Mutating an antibody Fv against a NIPSNAP domain-containing protein

The target was a NIPSNAP domain-containing protein from Deltaproteobacteria bacterium RBG_16_71_12, possibly a single domain of it: MYLITRTATLKNASITPKALGWAKEIAGYVNKNYPGFDVQVGLEMFGHARVHWSYSAPTLEKLETANAKLIQDQKYWAMIETAKEFWVDGSLKDTIVMVVP

The starting design was an antibody Fv made of a VH and a VL chain: VH: QVQLKESGPDLVQPSQTLSLTCTVSGFNVSYFWFHWVRQPPGKGLEWVGTLDLFDKTSYNSALKSRLSISRDTSKNQVFLKLSSLETEDTAMYYCTRGLGFFFFLSAMAYWGQGTSVTVSS VL: DIQMTQTTSSLSASLGDRVTFSCRASQDIENRLNWYQQKPDGTVKLLIFYANLLQSGVPSRFSGSGSGTDYSLTIANLEQEDFATYFCQQDDDYPLTFGSGTKLEIK

Predicted complex (target, then binder):
Amino acid sequence: MYLITRTATLKNASITPKALGWAKEIAGYVNKNYPGFDVQVGLEMFGHARVHWSYSAPTLEKLETANAKLIQDQKYWAMIETAKEFWVDGSLKDTIVMVVP
Amino acid sequence: QVQLKESGPDLVQPSQTLSLTCTVSGFNVSYFWFHWVRQPPGKGLEWVGTLDLFDKTSYNSALKSRLSISRDTSKNQVFLKLSSLETEDTAMYYCTRGLGFFFFLSAMAYWGQGTSVTVSS
Amino acid sequence: DIQMTQTTSSLSASLGDRVTFSCRASQDIENRLNWYQQKPDGTVKLLIFYANLLQSGVPSRFSGSGSGTDYSLTIANLEQEDFATYFCQQDDDYPLTFGSGTKLEIK
């Protein structure tokens, strides 16, 4: 079992409601159209203005298989395009953790 | 099948502009990060620059003023331009692709075979 | 800039041996560490990403370990094709930087 977290830093405090709305919307799209991810959205409360998307996969192979389908999804890419103004440039990062029994 | 192939001139003169093309197959160039890496003769690997999903570039600071990286989605190609060439720009140049969209890691998952460029008078 | 240090420039080993390559970062890179193999003909491939995750198609005799600033690549049961140069690379922050490489030679 792997836990994946993607983080992105908000450009400023005033964009926060829009960015969170979008973050929830894209997570909802993924959860509806690609069942099994159960993407959760979080806002980091102190010291950093970061939005988190967290989800899990049983194997990296299953994650890669789902990614191959998602990257060809035109609606998903259209949503991604609308959000590029929300984040500090270069702030998108992934963290991958193997869940220990 | 994922493939990347670099092409361009093998011999260029100082002060000229190097233009390299990376032709890709087996995937759509629009959906991935790309990196250019070079290796001077007898030396290690040196990161040249990165082109992200949104065509935002990050460049090696020593090359930044002379460097341009771009893509053409209709041709499935990625480009490197390095102006004001110096003999120190002599190297093997590699085009590389990232892991994929869910992996915002800059691991260079697929490499071209490389193309040798000599900068000499 | 994050400096990546591979202090050993070459290692000698025999077929069937177990070897370990070391890599040190100048700061904590939070497991954002990748390993590459460059064969004598110049071809390069990714072996390990995110410190210990095996790239698709790479034999299980390759493994990665470490955290913080100190990372290692281990090859168990060396085969002829494994005699190559190995580079570590961090992707925690720009500029992306490589170690100087460690050449594995046949004894």
């Amino acid at each position: 079992m792997y836990l994946i977290t993607r983080t992105a830093t908000l450009k400023n405090a005033s964009i926060t409601p829009k960015a969170l709305g979008w973050a929830k919307e894209i997570a909802g799209y993924v959860n509806k159209n690609y069942p099994g991810f159960d993407v959760q959205v979080g806002l980091e409360m102190f010291g950093h203005a970061r939005v988190h998307w967290s989800y899990s996969a049983p194997t990296l192979e299953k994650l890669e298989t789902a990614n191959a389908k998602l990257i060809q999804d035109q609606k998903y890419w259209a949503m991604i395009e609308t959000a590029k103004e929300f984040w500090v440039d270069g702030s998108l990062k992934d963290t991958i953790v193997m869940v220990v029994p | 099948q994922v493939q990347l192939k670099e092409s361009g001139p093998d011999l260029v003169q100082p002060s000229q502009t190097l233009s390299l093309t990376c032709t890709v197959s087996g995937f759509n160039v629009s959906y991935f990060w790309f990196h250019w890496v070079r290796q001077p003769p007898g030396k290690g690997l040196e990161w040249v620059g990165t082109l992200d999903l949104f065509d935002k570039t990050s460049y090696n600071s020593a090359l930044k003023s002379r460097l341009s990286i771009s893509r053409d989605t209709s041709k499935n190609q990625v480009f490197l331009k390095l102006s004001s060439l110096e003999t120190e720009d002599t190297a093997m140049y590699y085009c590389t692709r990232g892991l994929g969209f869910f992996f915002f890691l800059s691991a260079m998952a697929y490499w071209g075979q490389g193309t040798s460029v000599t900068v000499s008078s | 800039d994050i400096q990546m240090t591979q202090t050993t420039s070459s290692l000698s080993a025999s077929l069937g041996d177990r070897v370990t390559f070391s890599c040190r970062a100048s700061q904590d890179i939070e497991n954002r560490l990748n390993w590459y193999q460059q064969k004598p003909d110049g071809t390069v491939k990714l072996l390990i990403f995110y410190a210990n995750l095996l790239q698709s198609g790479v034999p299980s005799r390759f493994s990665g370990s470490g955290s913080g600033t100190d990372y290692s690549l281990t090859i168990a049961n060396l085969e002829q094709e494994d005699f190559a140069t190995y580079f570590c690379q961090q992707d925690d922050d720009y500029p992306l930087t490589f170690g100087s490489g460690t050449k594995l030679e046949i004894k």

The site spanned target helices and strands. VH CDR-H1 and CDR-H2 lay against helical Ile71, Trp77 and Ile80 and reached loop residues Lys84 and Asp89. CDR-H3 met helical Leu63 and Asn67 and strand residue Arg6, and shared the strand from Lys93 to Ile96 with VL.

Numbering is sequential along each chain, and antibody residues are marked VH or VL. All structures and binding effects here were inferred by computation, not observed.

1. Model output for VH Phe101 to Leu with VL Leu53 to Tyr was impaired binding relative to the start. VH Phe101 had rested on target Asn67, and VL Leu53 on target Leu60 and Ile96. One side chain shrank and the other grew, but no reliable pose emerged to show which mattered. The start remained the best design so far.

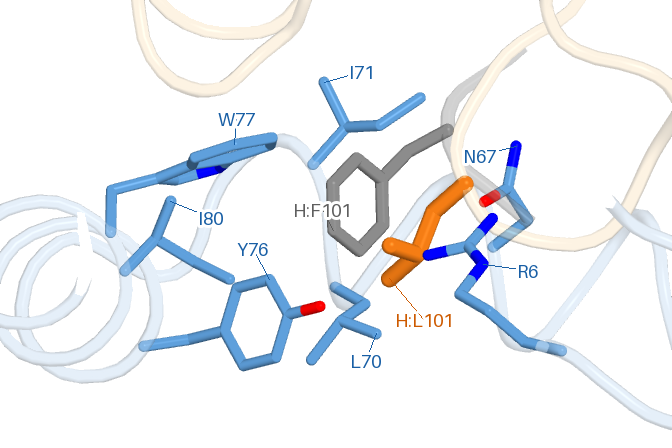
VH Phe101 to Leu near target Asn67, Leu70 and Trp77, with the old side chain gray, the new one orange and target residues blue. Only one of the repeated predictions is pictured each time, with dashes for its possible hydrogen bonds; the text goes by what most predictions agree on, which may be fewer bonds.

2. VH Phe102 to Trp with VL Asp92 to Tyr was evaluated, and the predicted effect on binding was unfavorable. VH Phe102 had touched target Leu63, while VL Asp92 made a salt bridge and a backbone hydrogen bond with target Lys93. Tyrosine cannot supply that negative charge, and tryptophan needs more room, but the pose was too uncertain to assign a cause. Neither mutation was kept.

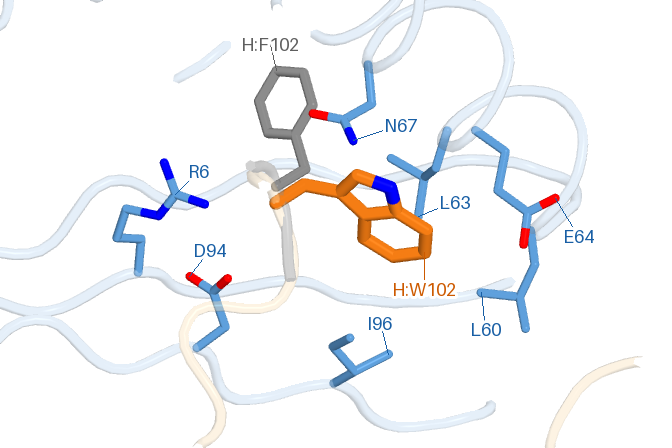
VH Phe102 to Trp near target Leu60, Leu63 and Asn67.

3. VH Tyr31 to Val with VH Phe104 to Gln was predicted to weaken binding. VH Tyr31 had covered target Ile71 and Trp77, and VH Phe104 had lain against target Arg6 and Leu92 through Asp94. Removing both rings may have cost too much packing, though the complex could not be placed with confidence. The start stayed in place.

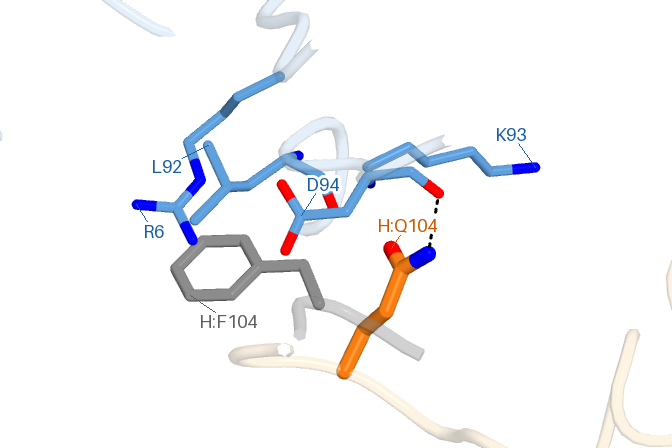
VH Phe104 to Gln near target Arg6, Leu92, Lys93 and Asp94.

4. For VH Phe54 to Asn, VH Lys56 to Arg and VH Phe101 to Val, the model indicated impaired binding. The original residues had contacted, respectively, target Ile80 and Lys84, Asp89, and Asn67. Arginine preserved the charge that paired with Asp89, so the lost rings were the likelier problem, but there was no dependable pose to check. The design was discarded.

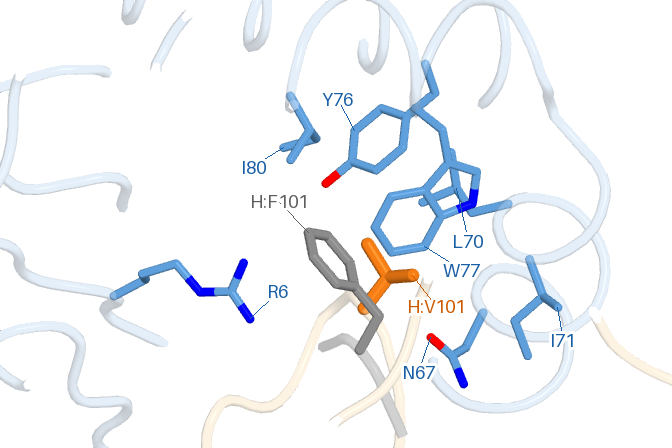
VH Phe101 to Val near target Asn67, Leu70, Tyr76 and Trp77.

5. VH Phe54 to Trp was assessed alone, and the computed effect on binding was strongly favorable. Phenylalanine had touched target Ile80 and Lys84. Tryptophan kept these, extended to target Ala83 and Trp87, and hydrogen-bonded to the Ile80 backbone. Its indole offers a broader face and an NH donor, which probably suited this spot where a helix ends. This became the best design so far.

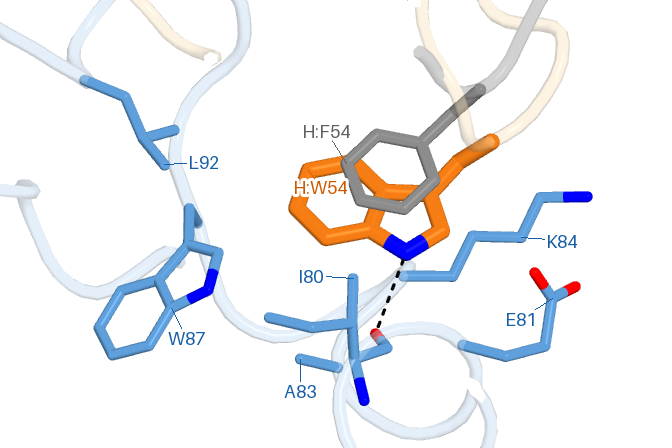
VH Phe54 to Trp near target Ile80, Ala83, Lys84 and Trp87.

6. VH Phe103 to Trp, VL Tyr50 to Asn and VL Asp92 to His together weakened predicted binding. VH Trp103 packed on target Leu63 and Ile96 and made a backbone hydrogen bond with Asp94, where phenylalanine had only grazed Arg6 and Tyr76. However, VL Asn50 gave up the packing on target Thr95 and Ile96, VL His92 lost the Lys93 salt bridge, and VL Arg32 lost its bond to Thr95. These losses along the strand plausibly outweighed the gain, and none of the mutations was retained.

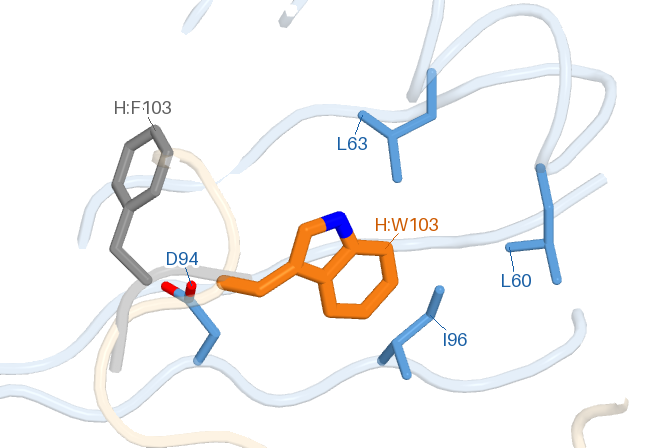
VH Phe103 to Trp near target Leu60, Leu63, Asp94 and Ile96, with the old binder laid onto the new pose.

7. Model output for VH Tyr31 to Lys with VH Leu53 to Phe was improved binding. VH Tyr31 had by now touched only target Trp77, whereas lysine reached Ile71 too. VH Phe53 settled against target Trp77 and Ile80, which leucine had merely brushed. Both an aromatic ring and lysine's hydrocarbon stem can cover such a hydrophobic helix face, so either may have helped. Both were carried forward.

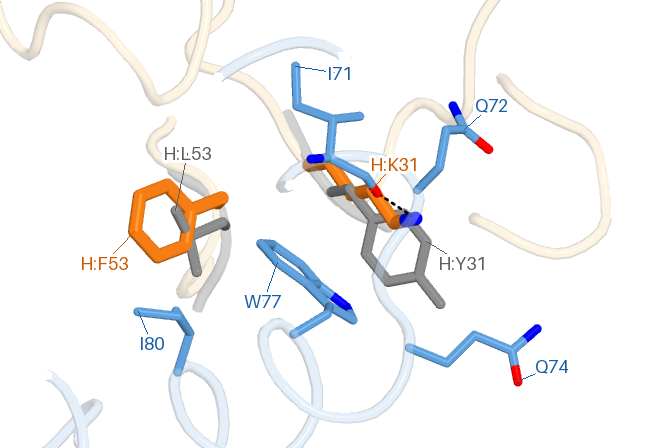
VH Tyr31 to Lys and VH Leu53 to Phe near target Ile71, Trp77 and Ile80.

8. VH Ser30 to Lys, VH Trp33 to Tyr and VH Ser106 to Leu were evaluated together, and the prediction for binding was favorable. VH Ser30 had skimmed target Trp77, while the longer, positive lysine formed a salt bridge with Glu81. VH Tyr33 gained only a faint touch on target Leu92, and VH position 106 had no stable contact before or after. The salt bridge was the clearest explanation, though it was not tested alone. All three joined the best design so far.

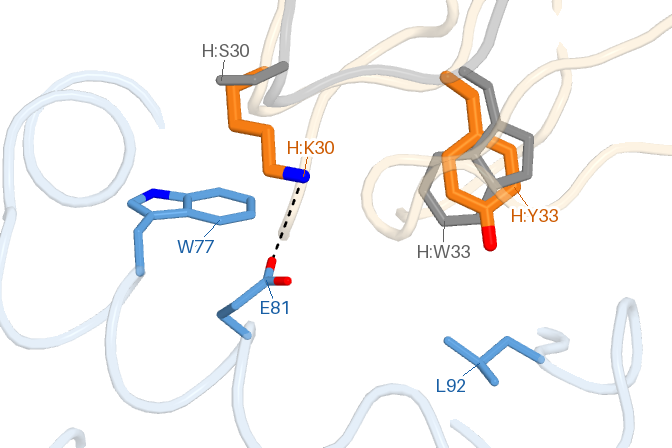
VH Ser30 to Lys and VH Trp33 to Tyr near target Trp77, Glu81 and Leu92.

9. VH Phe102 to Lys, VH Phe103 to Ala and VL Tyr94 to Glu were predicted to weaken binding greatly. In the best design so far, VH Phe102 nestled among target Phe37, Tyr55, Leu63, Ala66, Asn67 and Leu70, whereas lysine made only glancing contacts. VH Ala103 made a backbone hydrogen bond with target Asp94 but lost the packing on Leu60, Leu63 and Ile96. VL Glu94 left target Gly90, and the VH Lys30 salt bridge also disappeared. Stripping the rings from a largely hydrophobic pocket was probably the main cost. The design was dropped.

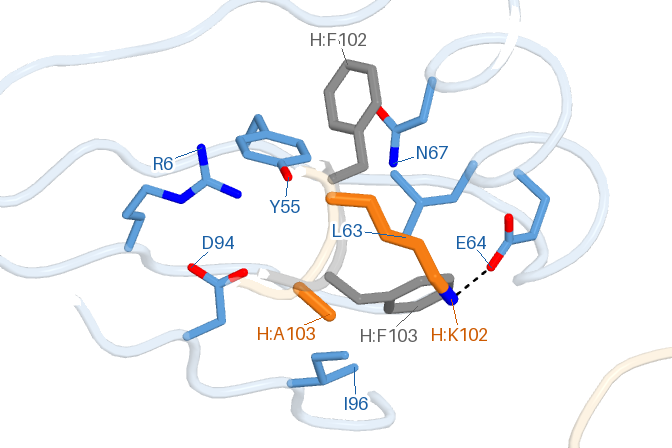
VH Phe102 to Lys and VH Phe103 to Ala near target Tyr55, Leu63, Asn67 and Ile96.

10. For VH Lys31 to Arg with VH Ser58 to Met, the model indicated improved binding. Arginine kept lysine's hydrogen bond to the target Ile71 backbone and its packing on Trp77, but no longer packed on Ile71. VH Met58 lay across target Asp89 and Gly90, where serine had made no lasting contact, while VH Lys56 lost its salt bridge with Asp89. The flexible methionine's added coverage of the loop may explain the gain. Both mutations were kept.

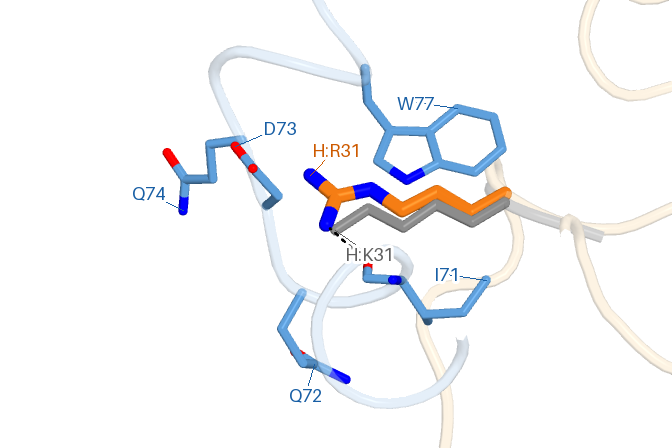
VH Lys31 to Arg near target Ile71, Gln74 and Trp77.

11. VH Asn28 to Pro was evaluated, and the predicted effect on binding was about neutral. Asparagine had made no steady contact. Proline packed on target Ile71, and VH Arg31 regained its packing there. The contacts did not explain why this brought no clear benefit, and the best design so far was unchanged.

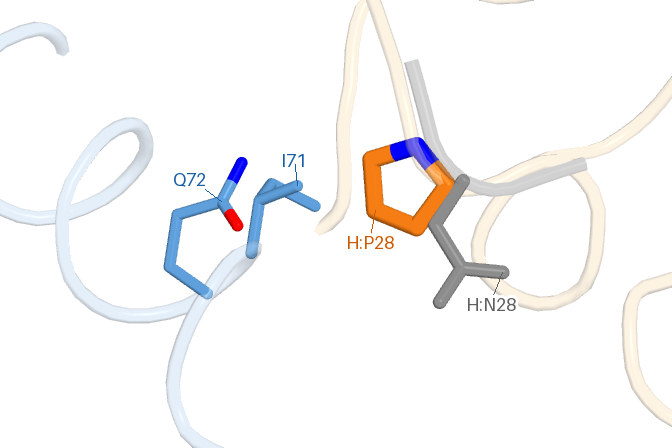
VH Asn28 to Pro near target Ile71 and Gln72.

12. VH Lys56 to Ser with VL Arg32 to Tyr was predicted to weaken binding. VH Lys56 had by now formed a salt bridge with target Glu85, despite lying near the positive Lys11. Serine traded this for a hydrogen bond to target Asp89. VL Tyr32 kept arginine's hydrogen bonds to target Asp94 and Thr95 without its like charge beside Lys93. Elsewhere, VL Tyr50 lost its bond to the target Ile96 backbone and VL Leu53 left Leu60. Relieving repulsion apparently did not repay the losses, and the pair was set aside.

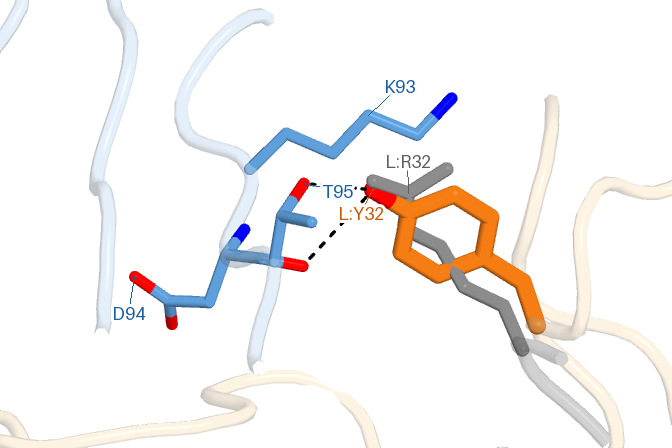
VL Arg32 to Tyr near target Lys93, Asp94 and Thr95.

13. Model output for VH Lys56 to Ser, VL Arg32 to Tyr and VL Gln55 to His was impaired binding. The first two mutations behaved as in design 12, with the same losses, and neither residue at VL position 55 held a target contact. New hydrogen bonds from VH Arg31 to target Gln74 and from VH Trp54 to target Lys84 did not appear to compensate. Nothing was carried forward.

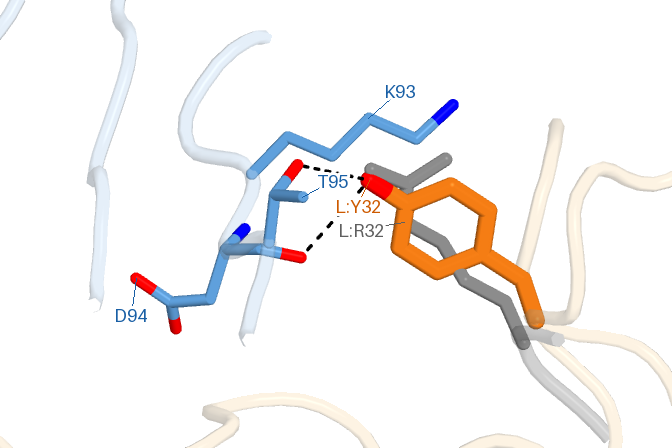
VL Arg32 to Tyr beside target Lys93, Asp94 and Thr95.

14. VH Arg31 to Leu with VH Tyr33 to Ser was assessed, and the computed effect on binding was unfavorable. Leucine packed on target Ile71 and Trp77 but lost the hydrogen bond to the Ile71 backbone. Serine gave up a slight contact with target Leu92. VH Phe53 also left target Trp77, and VH Phe101 lost its hold on Asn67 and Leu70, suggesting that the neighboring loops had been unsettled. Neither mutation was adopted.

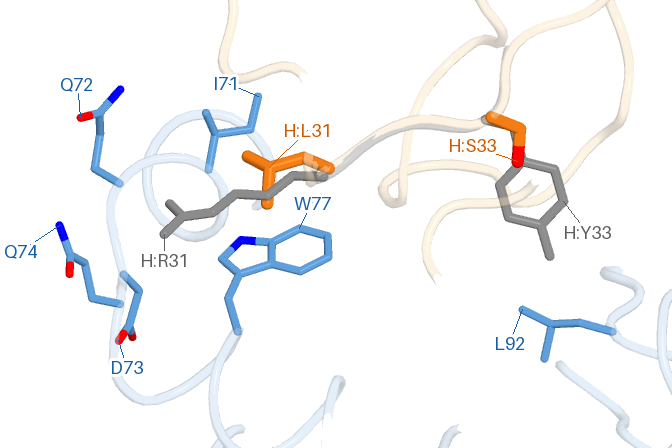
VH Arg31 to Leu and VH Tyr33 to Ser near target Ile71, Trp77 and Leu92.

15. VH Arg31 to Lys, VH Lys56 to Ser and VL Arg32 to Tyr weakened predicted binding. VH Lys31 kept the bond to the target Ile71 backbone and added packing on that residue, and VL Tyr32 retained its strand hydrogen bonds. VH Ser56 again gave up the salt bridge with target Glu85. This time VL Tyr50 and VL Leu53 held their contacts, which made that salt bridge the more consistent suspect, although the mutations at VH 56 and VL 32 were never separated. The design was not kept.

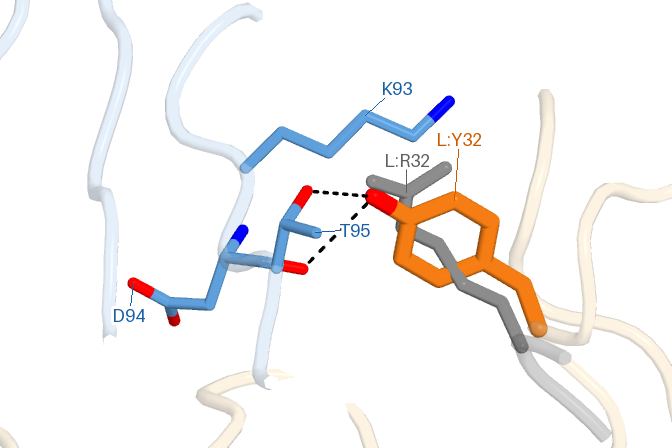
VL Arg32 to Tyr with target Lys93, Asp94 and Thr95.

Design 10 was the best overall, with a confidently modelled interface and far better predicted binding than the start. It carried VH Lys30, Arg31, Tyr33, Phe53, Trp54, Met58 and Leu106, with VL unchanged: VH: QVQLKESGPDLVQPSQTLSLTCTVSGFNVKRFYFHWVRQPPGKGLEWVGTLDFWDKTMYNSALKSRLSISRDTSKNQVFLKLSSLETEDTAMYYCTRGLGFFFFLLAMAYWGQGTSVTVSS VL: DIQMTQTTSSLSASLGDRVTFSCRASQDIENRLNWYQQKPDGTVKLLIFYANLLQSGVPSRFSGSGSGTDYSLTIANLEQEDFATYFCQQDDDYPLTFGSGTKLEIK

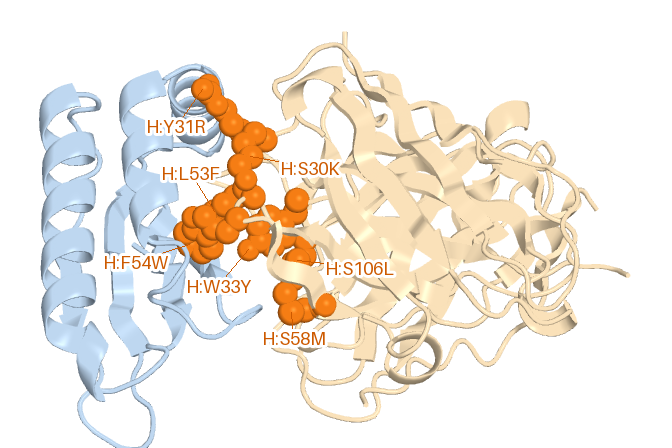
The whole final complex, with the target pale blue, the binder pale orange and side chains that differ from the start as orange spheres.

Against this target, the predictions favored aromatic coverage of the helices. The clearest case was tryptophan at VH 54, packing from target Ile80 to Trp87 and bonding to the backbone. The best design also placed phenylalanines at VH 53 and VH 101 against target Trp77 and Ile80, and at VH 102 and VH 103 around target Leu63. VH Phe104 covered the strand, where VL Arg32, Tyr50 and Asp92 supplied hydrogen bonds and a salt bridge to target Lys93.

Around this core, the predictions favored long side chains: lysines at VH 30 and VH 56 for target Glu81 and Glu85, arginine or lysine at VH 31 for the Ile71 backbone, and methionine at VH 58 over Asp89 and Gly90. They disfavored designs that replaced the CDR-H3 rings with small or polar residues, removed the charge at VL 92, or paired serine at VH 56 with tyrosine at VL 32. Most of these preferences came from combined mutations, so they are less certain than the one at VH 54.